Engineer: The target is the bacterial flagellar protein FliJ: MGLFIGIIRKRYLMMQKSTAEWKLQLITQAKLTAQNSANNLIQIGTDYEADSLIAKKLQQRQYKLKLLEEKLDRQKSTLELQIKEYAQEIESCNSMIEANIKSSFSYSIS

The starting binder is a nanobody, numbered sequentially along its chain: QVQLQESGGGLVQPGGSLRLSCAASGFTIQYDSMSWVRQAPGEGREWVSGIQPLNGGTDYADSVKGRFTIARDNVKNTLYLLMDSLKSDDTAVYYCAKKKSFLLPFRSLDYASWGQGTQVTVSS

In silico complex, binder last:
């Protein structure tokens, strides 16, 4: 009974961890795309005077990228914590499964 | 808590090779921009090499290009710097660093976390 529950829970936790890791990959790719956009805006901005209409428009786009970074970093932090918690719970399941196997093996040996 | 532990430094002769390691804990290096930065005695910090998350690529300072190779082991959560053809000018404390913001240039020295550093000394 405890062995089956441990295996089923471990499978569930592994699926949840994989989903969180997939979401983290998507967020990371979004950050890389945003980084390329930020680098392009920095290059374009140095070509214009600071008070020009174009420079002010580029400054607004940089601000929007900063807001996106804050949003993505919050999501990334949440996912990293979830992945750590799932990994810890999976190790707890592994310990329970191992203990049940050891008990059965000890009976067989003695 | 984010921790970075550098190792693998030492004394080597000119033309020699070293492999630096940076063991990371508290985050997954696969999903962050990571860099090696060095500081020679009495000088400021100099960006050496960086690696983008996932398959986003690598970059090197002109002074080390062709001699150094940055690599990442996602299973061990460890960053490496393979240093070949070492010169006396490479003598420095080498730091592993985690990038602070994607809005800053990859080569910038604005990092969220730093290791303790490992000493590399190139002398005959």
């Amino acid at each position: 009974m405890g062995l089956f529950i441990g295996i089923i829970r471990k499978r569930y936790l592994m699926m949840q961890k994989s989903t969180a890791e997939w979401k983290l990959q998507l967020i990371t790719q979004a950050k890389l795309t945003a980084q390329n956009s930020a680098n392009n805006l920095i290059q374009i901005g140095t070509d214009y005077e600071a008070d020009s209409l174009i420079a002010k428009k580029l400054q607004q786009r940089q601000y929007k990228l900063k807001l996106l970074e804050e949003k993505l970093d919050r999501q990334k932090s949440t996912l990293e914590l979830q992945i750590k918690e799932y990994a810890q719970e999976i190790e707890s399941c592994n310990s329970m499964i191992e203990a049940n196997i050891k008990s059965s093996f000890s009976y067989s040996i003695s | 808590q984010v921790q970075l532990q550098e190792s693998g430094g030492g004394l080597v002769q000119p033309g020699g090779s070293l492999r630096l390691s940076c063991a990371a804990s508290g985050f997954t290096i696969q999903y962050d921009s990571m860099s090696w930065v060095r500081q020679a005695p009495g000088e400021g910090r100099e960006w050496v090499s960086g690696i983008q998350p996932l398959n986003g690529g690598t970059d090197y300072a002109d002074s080390v290009k062709g001699r150094f190779t940055i690599a990442r082991d996602n299973v061990k959560n460890t960053l490496y710097l393979l240093m070949d053809s070492l010169k006396s000018d490479d003598t420095a404390v080498y730091y592993c660093a985690k990038k602070k913001s994607f809005l800053l240039p990859f080569r910038s020295l604005d990092y969220a976390s730093w290791g303790q550093g490992t000493q590399v000394t190139v002398s005959s």

How does it sit?

Analyst: Its three CDR loops lie against the target's helices. CDR1 and CDR2 cover target L24, Q25, T28, Q29 and L32, while CDR3 reaches from target K31 and Q35 across to L65 and E69. Binder D32 forms a salt bridge with target K76. All structures and outcomes here are computed predictions, and real binding may differ.

Engineer: Binder Q52 touches target L32 and hydrogen-bonds to Q35, L54 rests on target T28 and Q29, and L103 on target L65, K66 and E69. Give me a call on Q52T, L54N and L103M: keep, cut, or indifferent?

Analyst: Cut; predicted binding worsens. No reliable pose emerges, so the new contacts are unknown. Shortening Q52 and making position 54 polar may weaken CDR2's hold.

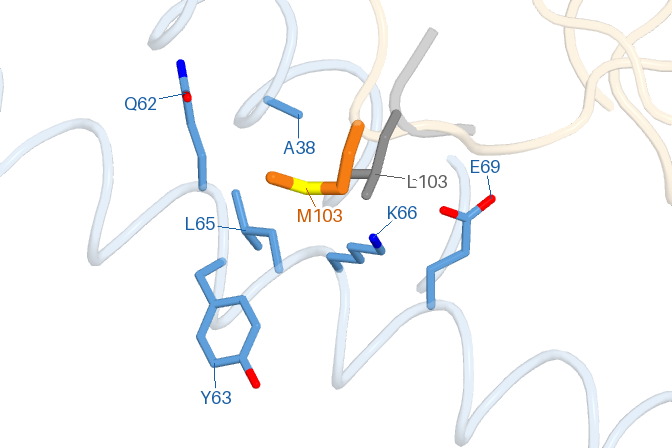
L103M beside target L65, K66 and E69, with the old side chain gray, the new one orange and target residues blue. The close-ups each come from a single predicted structure, whose polar contacts are dashed; the text goes by what most predictions agree on, which may be fewer bonds.

Engineer: Binder D32 pairs with target K76, F102 lies against target K31, A34, Q35 and E69, and P105 grazes target N39. Are D32R, F102Y and P105M together deleterious?

Analyst: Yes, they are predicted to be. The mutant's placement is uncertain, but arginine would put a positive charge beside target K76, plausibly turning attraction into repulsion.

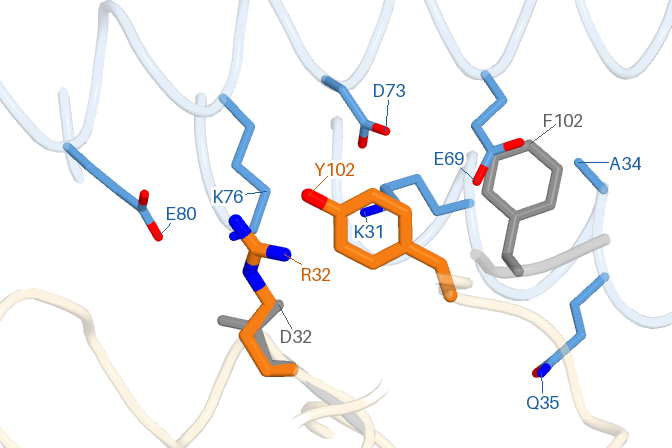
F102Y and D32R laid onto the earlier pose, near target K31, Q35, E69 and K76.

Engineer: Binder P53 sits on target T28 and L32, L54 on target T28 and Q29, and S101 hydrogen-bonds to target E69. Rank P53S, L54S and S101Y against the baseline, our best design so far.

Analyst: The baseline is expected to bind more strongly. The mutant has no dependable pose. Two serines may offer too little nonpolar surface, or tyrosine may crowd target E69.

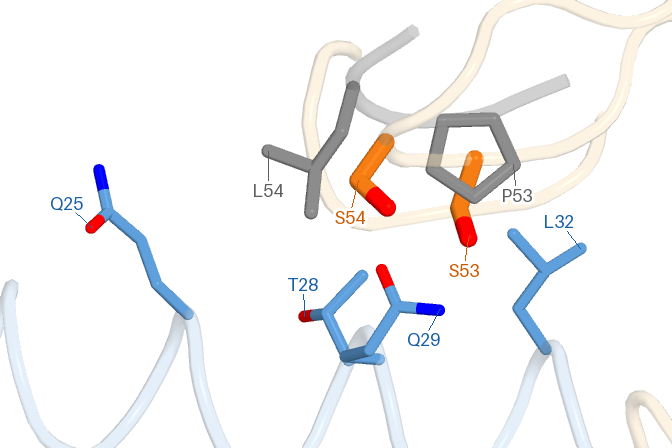
L54S and P53S with target Q25, T28, Q29 and L32.

Engineer: Binder F27 brushes target E80, Y31 covers target L24, Q25 and T28, and S101 bonds to target E69. Do F27K, Y31F and S101E make a better binder?

Analyst: No, a worse one in the prediction, with no clear placement. Glutamate at 101 could repel target E69, so the loss cannot be pinned on Y31's missing hydroxyl.

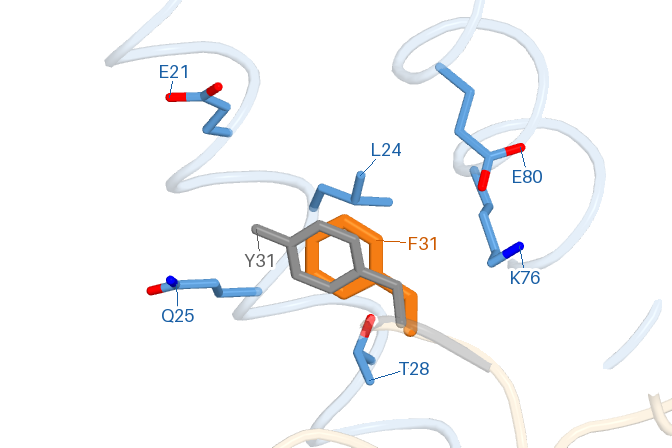
Y31F laid onto the earlier pose, near target L24, Q25 and T28.

Engineer: Binder Q52 meets target L32 and Q35, while N55 has no steady partner. If Q52K and N55R were the only differences, would binding stay the same?

Analyst: No, it is predicted to decrease. The contacts are unresolved, though lysine can only donate hydrogen bonds and may not replace glutamine's amide at target Q35.

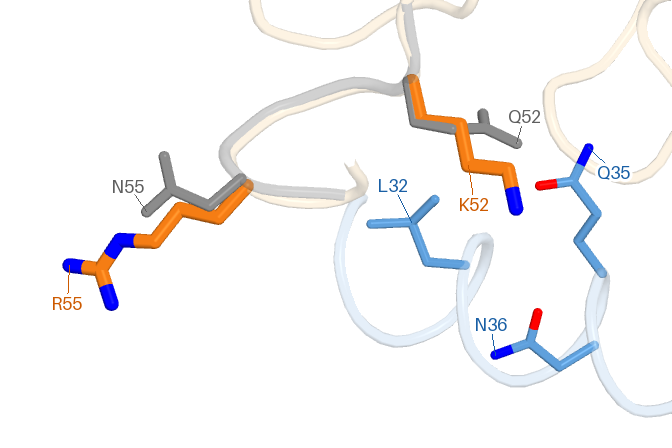
N55R and Q52K laid onto the earlier pose, near target L32, Q35 and N36.

Engineer: Binder S33, N55 and K99 make no consistent target contact. What is the call on S33T, N55G and K99R?

Analyst: Indifferent; predicted binding is about flat. R99 hydrogen-bonds to target Q35, T33 grazes it, and binder F102 gains target L65. Extra contacts apparently need not add strength, and the starting design remains the baseline.

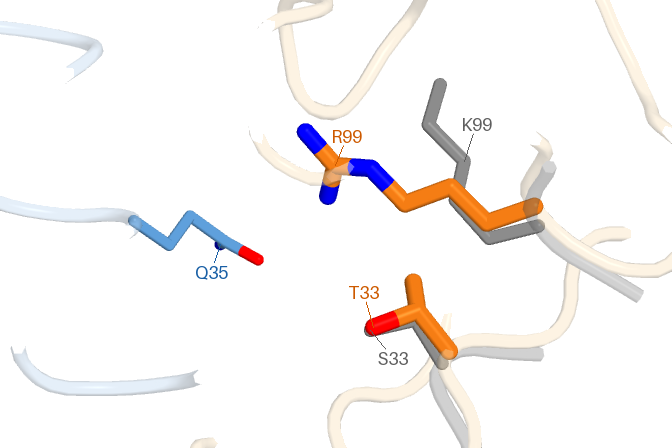
K99R and S33T with target Q35.

Engineer: Binder Y31 and P53 share target T28, also touching L24 and L32 respectively. Is Y31R with P53I deleterious?

Analyst: Yes, deleterious as modelled, and the pose is uncertain. Losing both a flat aromatic face and proline's backbone constraint may loosen the fit.

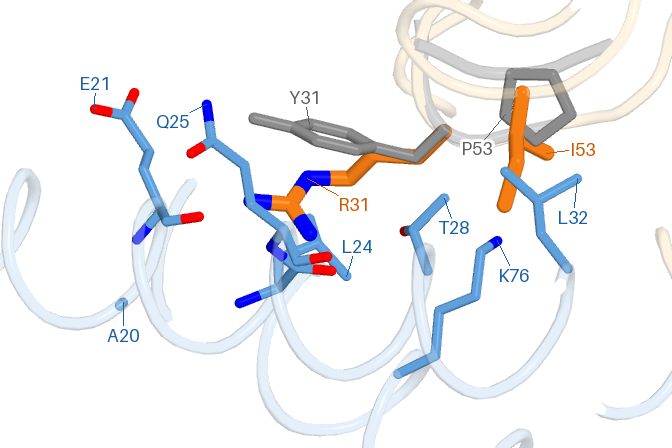
Y31R and P53I laid onto the earlier pose, near target L24, Q25, T28 and L32.

Engineer: Binder Y31 lies on target L24, Q25 and T28, and Q52 bonds to target Q35. Which binds more strongly, the baseline or Y31N with Q52Y?

Analyst: The baseline, by prediction. The mutant cannot be placed reliably. Asparagine may be too small for the first site, or tyrosine too bulky for the second.

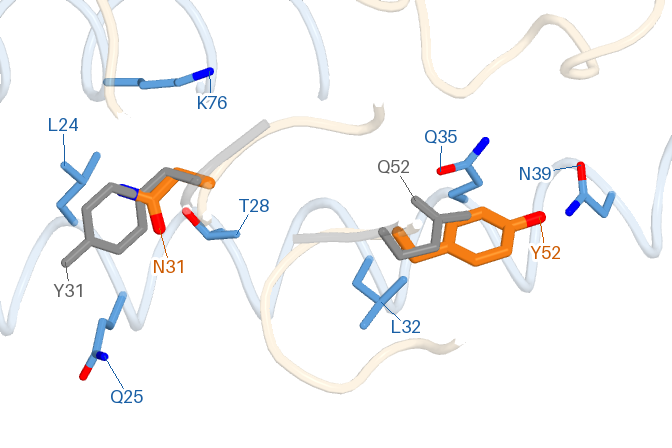
Y31N and Q52Y with target L24, T28, L32 and Q35.

Engineer: Binder Q52, L54 and L103 sit around target Q35, Q29 and L65 respectively. Do Q52Y, L54H and L103R improve the binder?

Analyst: No, predicted binding is weaker, with no settled pose. Both leucines give way to more polar groups, and arginine may be unwelcome beside target K66.

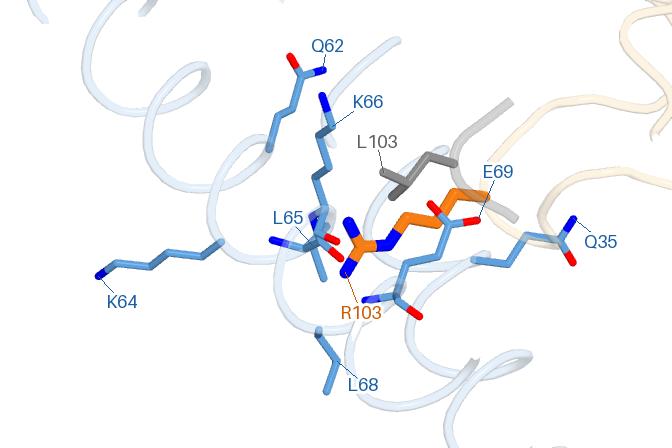
L103R laid onto the earlier pose, near target L65, K66 and E69.

Engineer: Binder F102 fits against target K31, A34, Q35 and E69, and P105 skims target N39. With only F102W and P105T, would binding hold level?

Analyst: No, it is expected to fall. No trustworthy contacts emerge. The larger ring may not fit, or removing proline may relax CDR3.

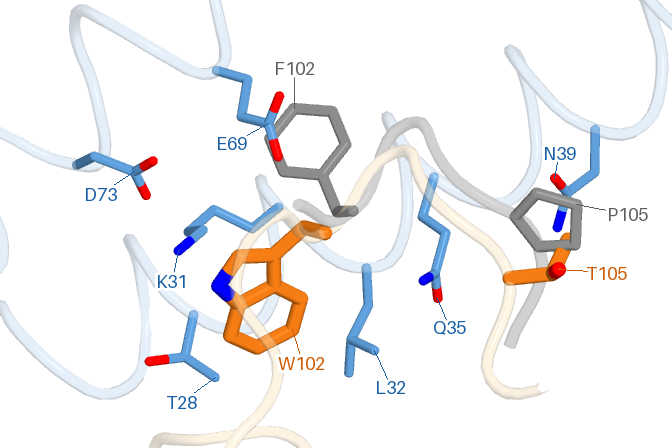
F102W and P105T with target K31, Q35, N39 and E69.

Engineer: Binder Y31 covers the patch around target L24, while F102 and L103 both lean on target E69. Keep or cut Y31R, F102N and L103Y?

Analyst: Cut; computed binding worsens, and the placement is unclear. Three packing side chains become more polar at once, probably costing hydrophobic contact.

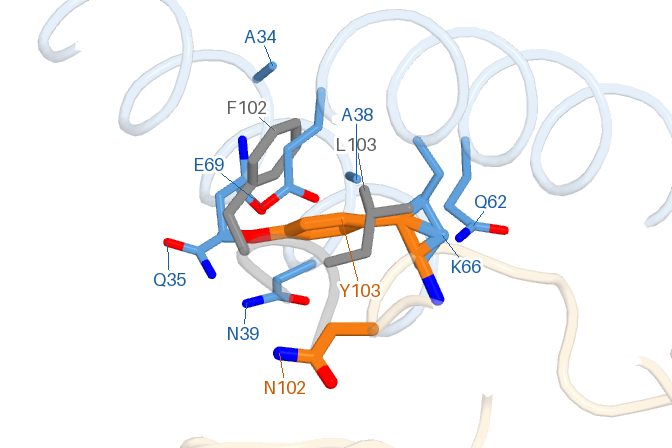
L103Y and F102N with target A34, Q35, K66 and E69.

Engineer: The binder's own T28 only brushes target E80, and its Q30 has no steady partner. Is T28I with Q30G deleterious?

Analyst: No, it is predicted to be highly advantageous, and both changes enter the baseline. I28 nestles against target E80 and I83, and its backbone hydrogen-bonds to E80. G30 makes no steady contact, and binder Q52 loses its packing on target L32. Isoleucine likely suits the nonpolar I83, while glycine may help the loop adjust; their shares are not separated.

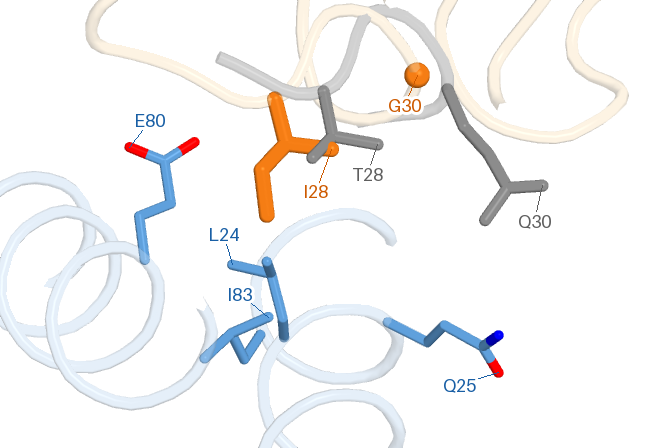
T28I and Q30G with target L24, Q25, E80 and I83.

Engineer: Binder I28 now holds target E80 and I83, while N55 and A112 lack stable contacts. Rank I28T, N55G and A112L against this baseline.

Analyst: The baseline is predicted to be stronger. Threonine again merely grazes target E80, and G55 and L112 find no steady partner. Binder L104 gains a backbone hydrogen bond to target Q35, apparently too little to offset losing isoleucine's contacts.

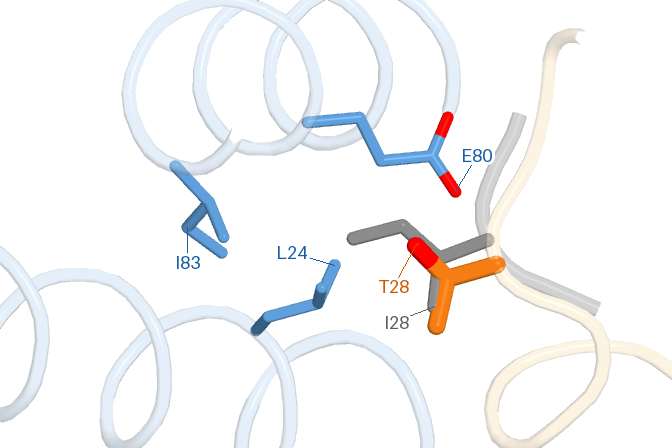
I28T with target L24, E80 and I83.

Engineer: Binder D32 bridges to target K76 near the like-charged E80, and P105 skims target N39. Do D32E and P105T make a better binder?

Analyst: No, a far worse one by prediction, although both positions keep their contacts. Binder Y31 even gains a backbone hydrogen bond to target K76, and Q52 and F102 gain packing on target L32 and L65 respectively. However, I28 loses its backbone bond to target E80. The longer glutamate may displace CDR1, but the contacts do not fully explain so large a drop.

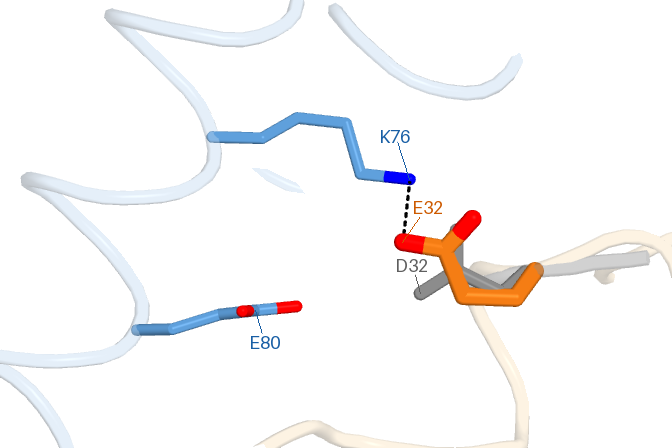
D32E with target K76 and E80.

Engineer: Binder F27 lightly touches target E80, and P53 rests on target T28 and L32. Would F27L and P53N leave binding unchanged?

Analyst: No, predicted binding drops sharply, without a dependable pose. Proline may supply both packing and loop shape, and F27 may support CDR1 from within.

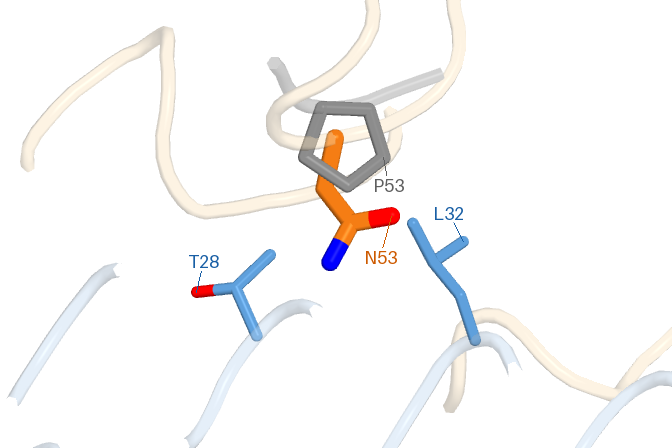
P53N laid onto the earlier pose, near target T28 and L32.

Engineer: Binder S33, G57 and F106 have no regular target partners. What is your call on S33I, G57N and F106L?

Analyst: Keep; predicted binding improves, and all three join the baseline. I33 just reaches target Q35, while N57 and L106 make no steady contact. That hardly explains the gain, which might come from how the loops are held.

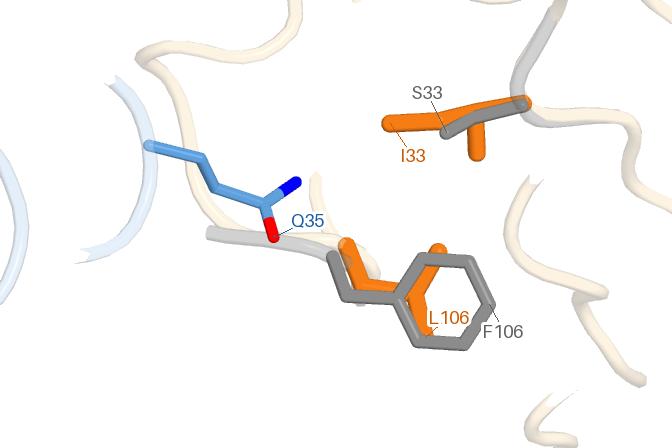
S33I and F106L with target Q35.

Engineer: In this baseline, binder Y31 and L54 share target Q25 and T28. F102 lies on target K31 and L32, with backbone bonds to Q35 and E69. Are Y31I, L54I and F102Y deleterious?

Analyst: Yes, severely so in the prediction, and the pose is unresolved. Isoleucine branches close to the backbone and may fit the helix poorly, while tyrosine could bury an unpaired hydroxyl.

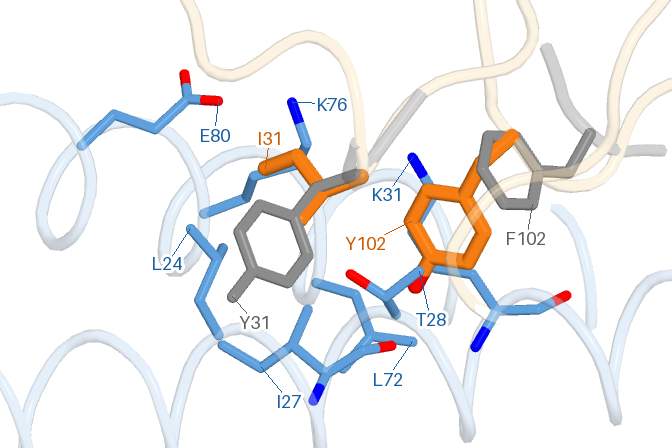
F102Y and Y31I laid onto the earlier pose, near target L24, T28, K31 and K76.

Engineer: Binder I28 engages target E80 and I83, and F102 rests on target K31 and L32. How does I28T with F102W rank?

Analyst: The baseline is expected to bind far more strongly. The mutant has no convincing placement. Each change has appeared in another weaker mutant, so lost packing at 28 and excess bulk at 102 are both plausible.

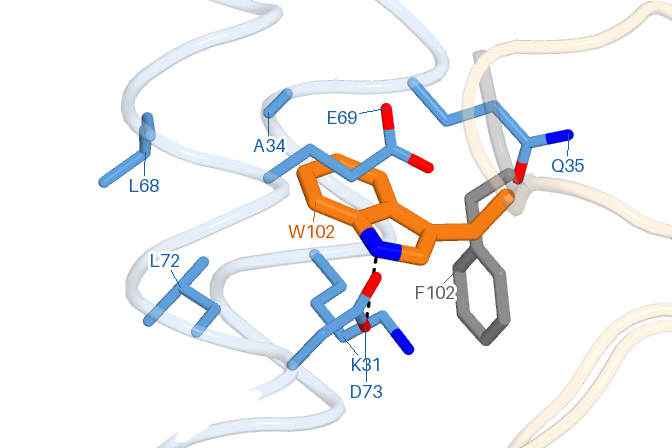
F102W with target K31, A34, Q35 and E69.

Engineer: Binder Y31 and L54 together cover target L24, Q25, T28 and Q29. Do Y31S and L54H make it better?

Analyst: No, much worse as modelled. The new contacts are uncertain, but a small serine and a polar histidine probably cover that helix face poorly.

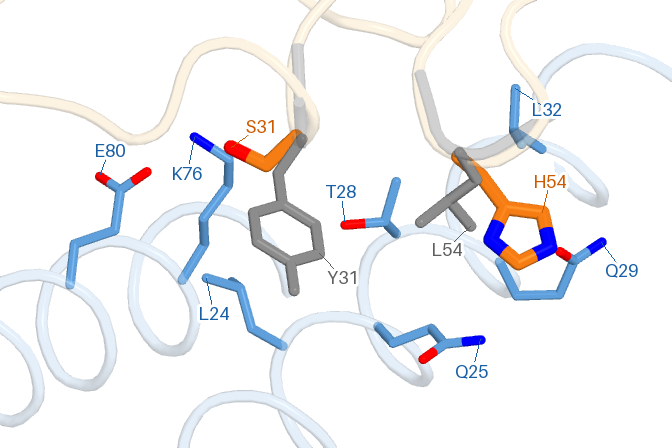
L54H and Y31S laid onto the earlier pose, near target L24, Q25, T28 and Q29.

Engineer: Which design is best overall?

Analyst: The one carrying T28I, Q30G, S33I, G57N and F106L. It is predicted to bind far better than the start, with moderate confidence in its interface: QVQLQESGGGLVQPGGSLRLSCAASGFIIGYDIMSWVRQAPGEGREWVSGIQPLNGNTDYADSVKGRFTIARDNVKNTLYLLMDSLKSDDTAVYYCAKKKSFLLPLRSLDYASWGQGTQVTVSS

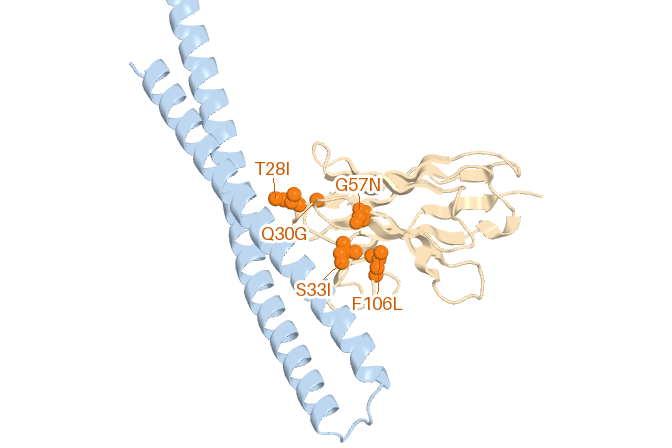
The final complex, with the target pale blue, the binder pale orange and side chains that differ from the start as orange spheres.

Engineer: What does this target want from a binder?

Analyst: The predictions favor nonpolar and aromatic side chains along its helices: binder I28 on target I83, Y31 on target L24, Q25 and T28, and P53 and L54 around target T28. In CDR3, they favor F102 on target K31 and L32, and L103 among target A34, A38, L65, K66 and E69.

Polar contacts complete the fit: binder D32 with target K76, Q52 with target Q35 and S101 with target E69, plus backbone bonds from binder I28 and F102. Both predicted gains come from changing positions with little or no target contact while leaving this core intact.

The predictions disfavor shrinking the packing residues or making them polar, enlarging F102, replacing P53 or P105, and placing like charges beside target K66, E69 or K76. Even the conservative D32E is suspect. Because every mutant combines changes, each of these single-position preferences remains an inference.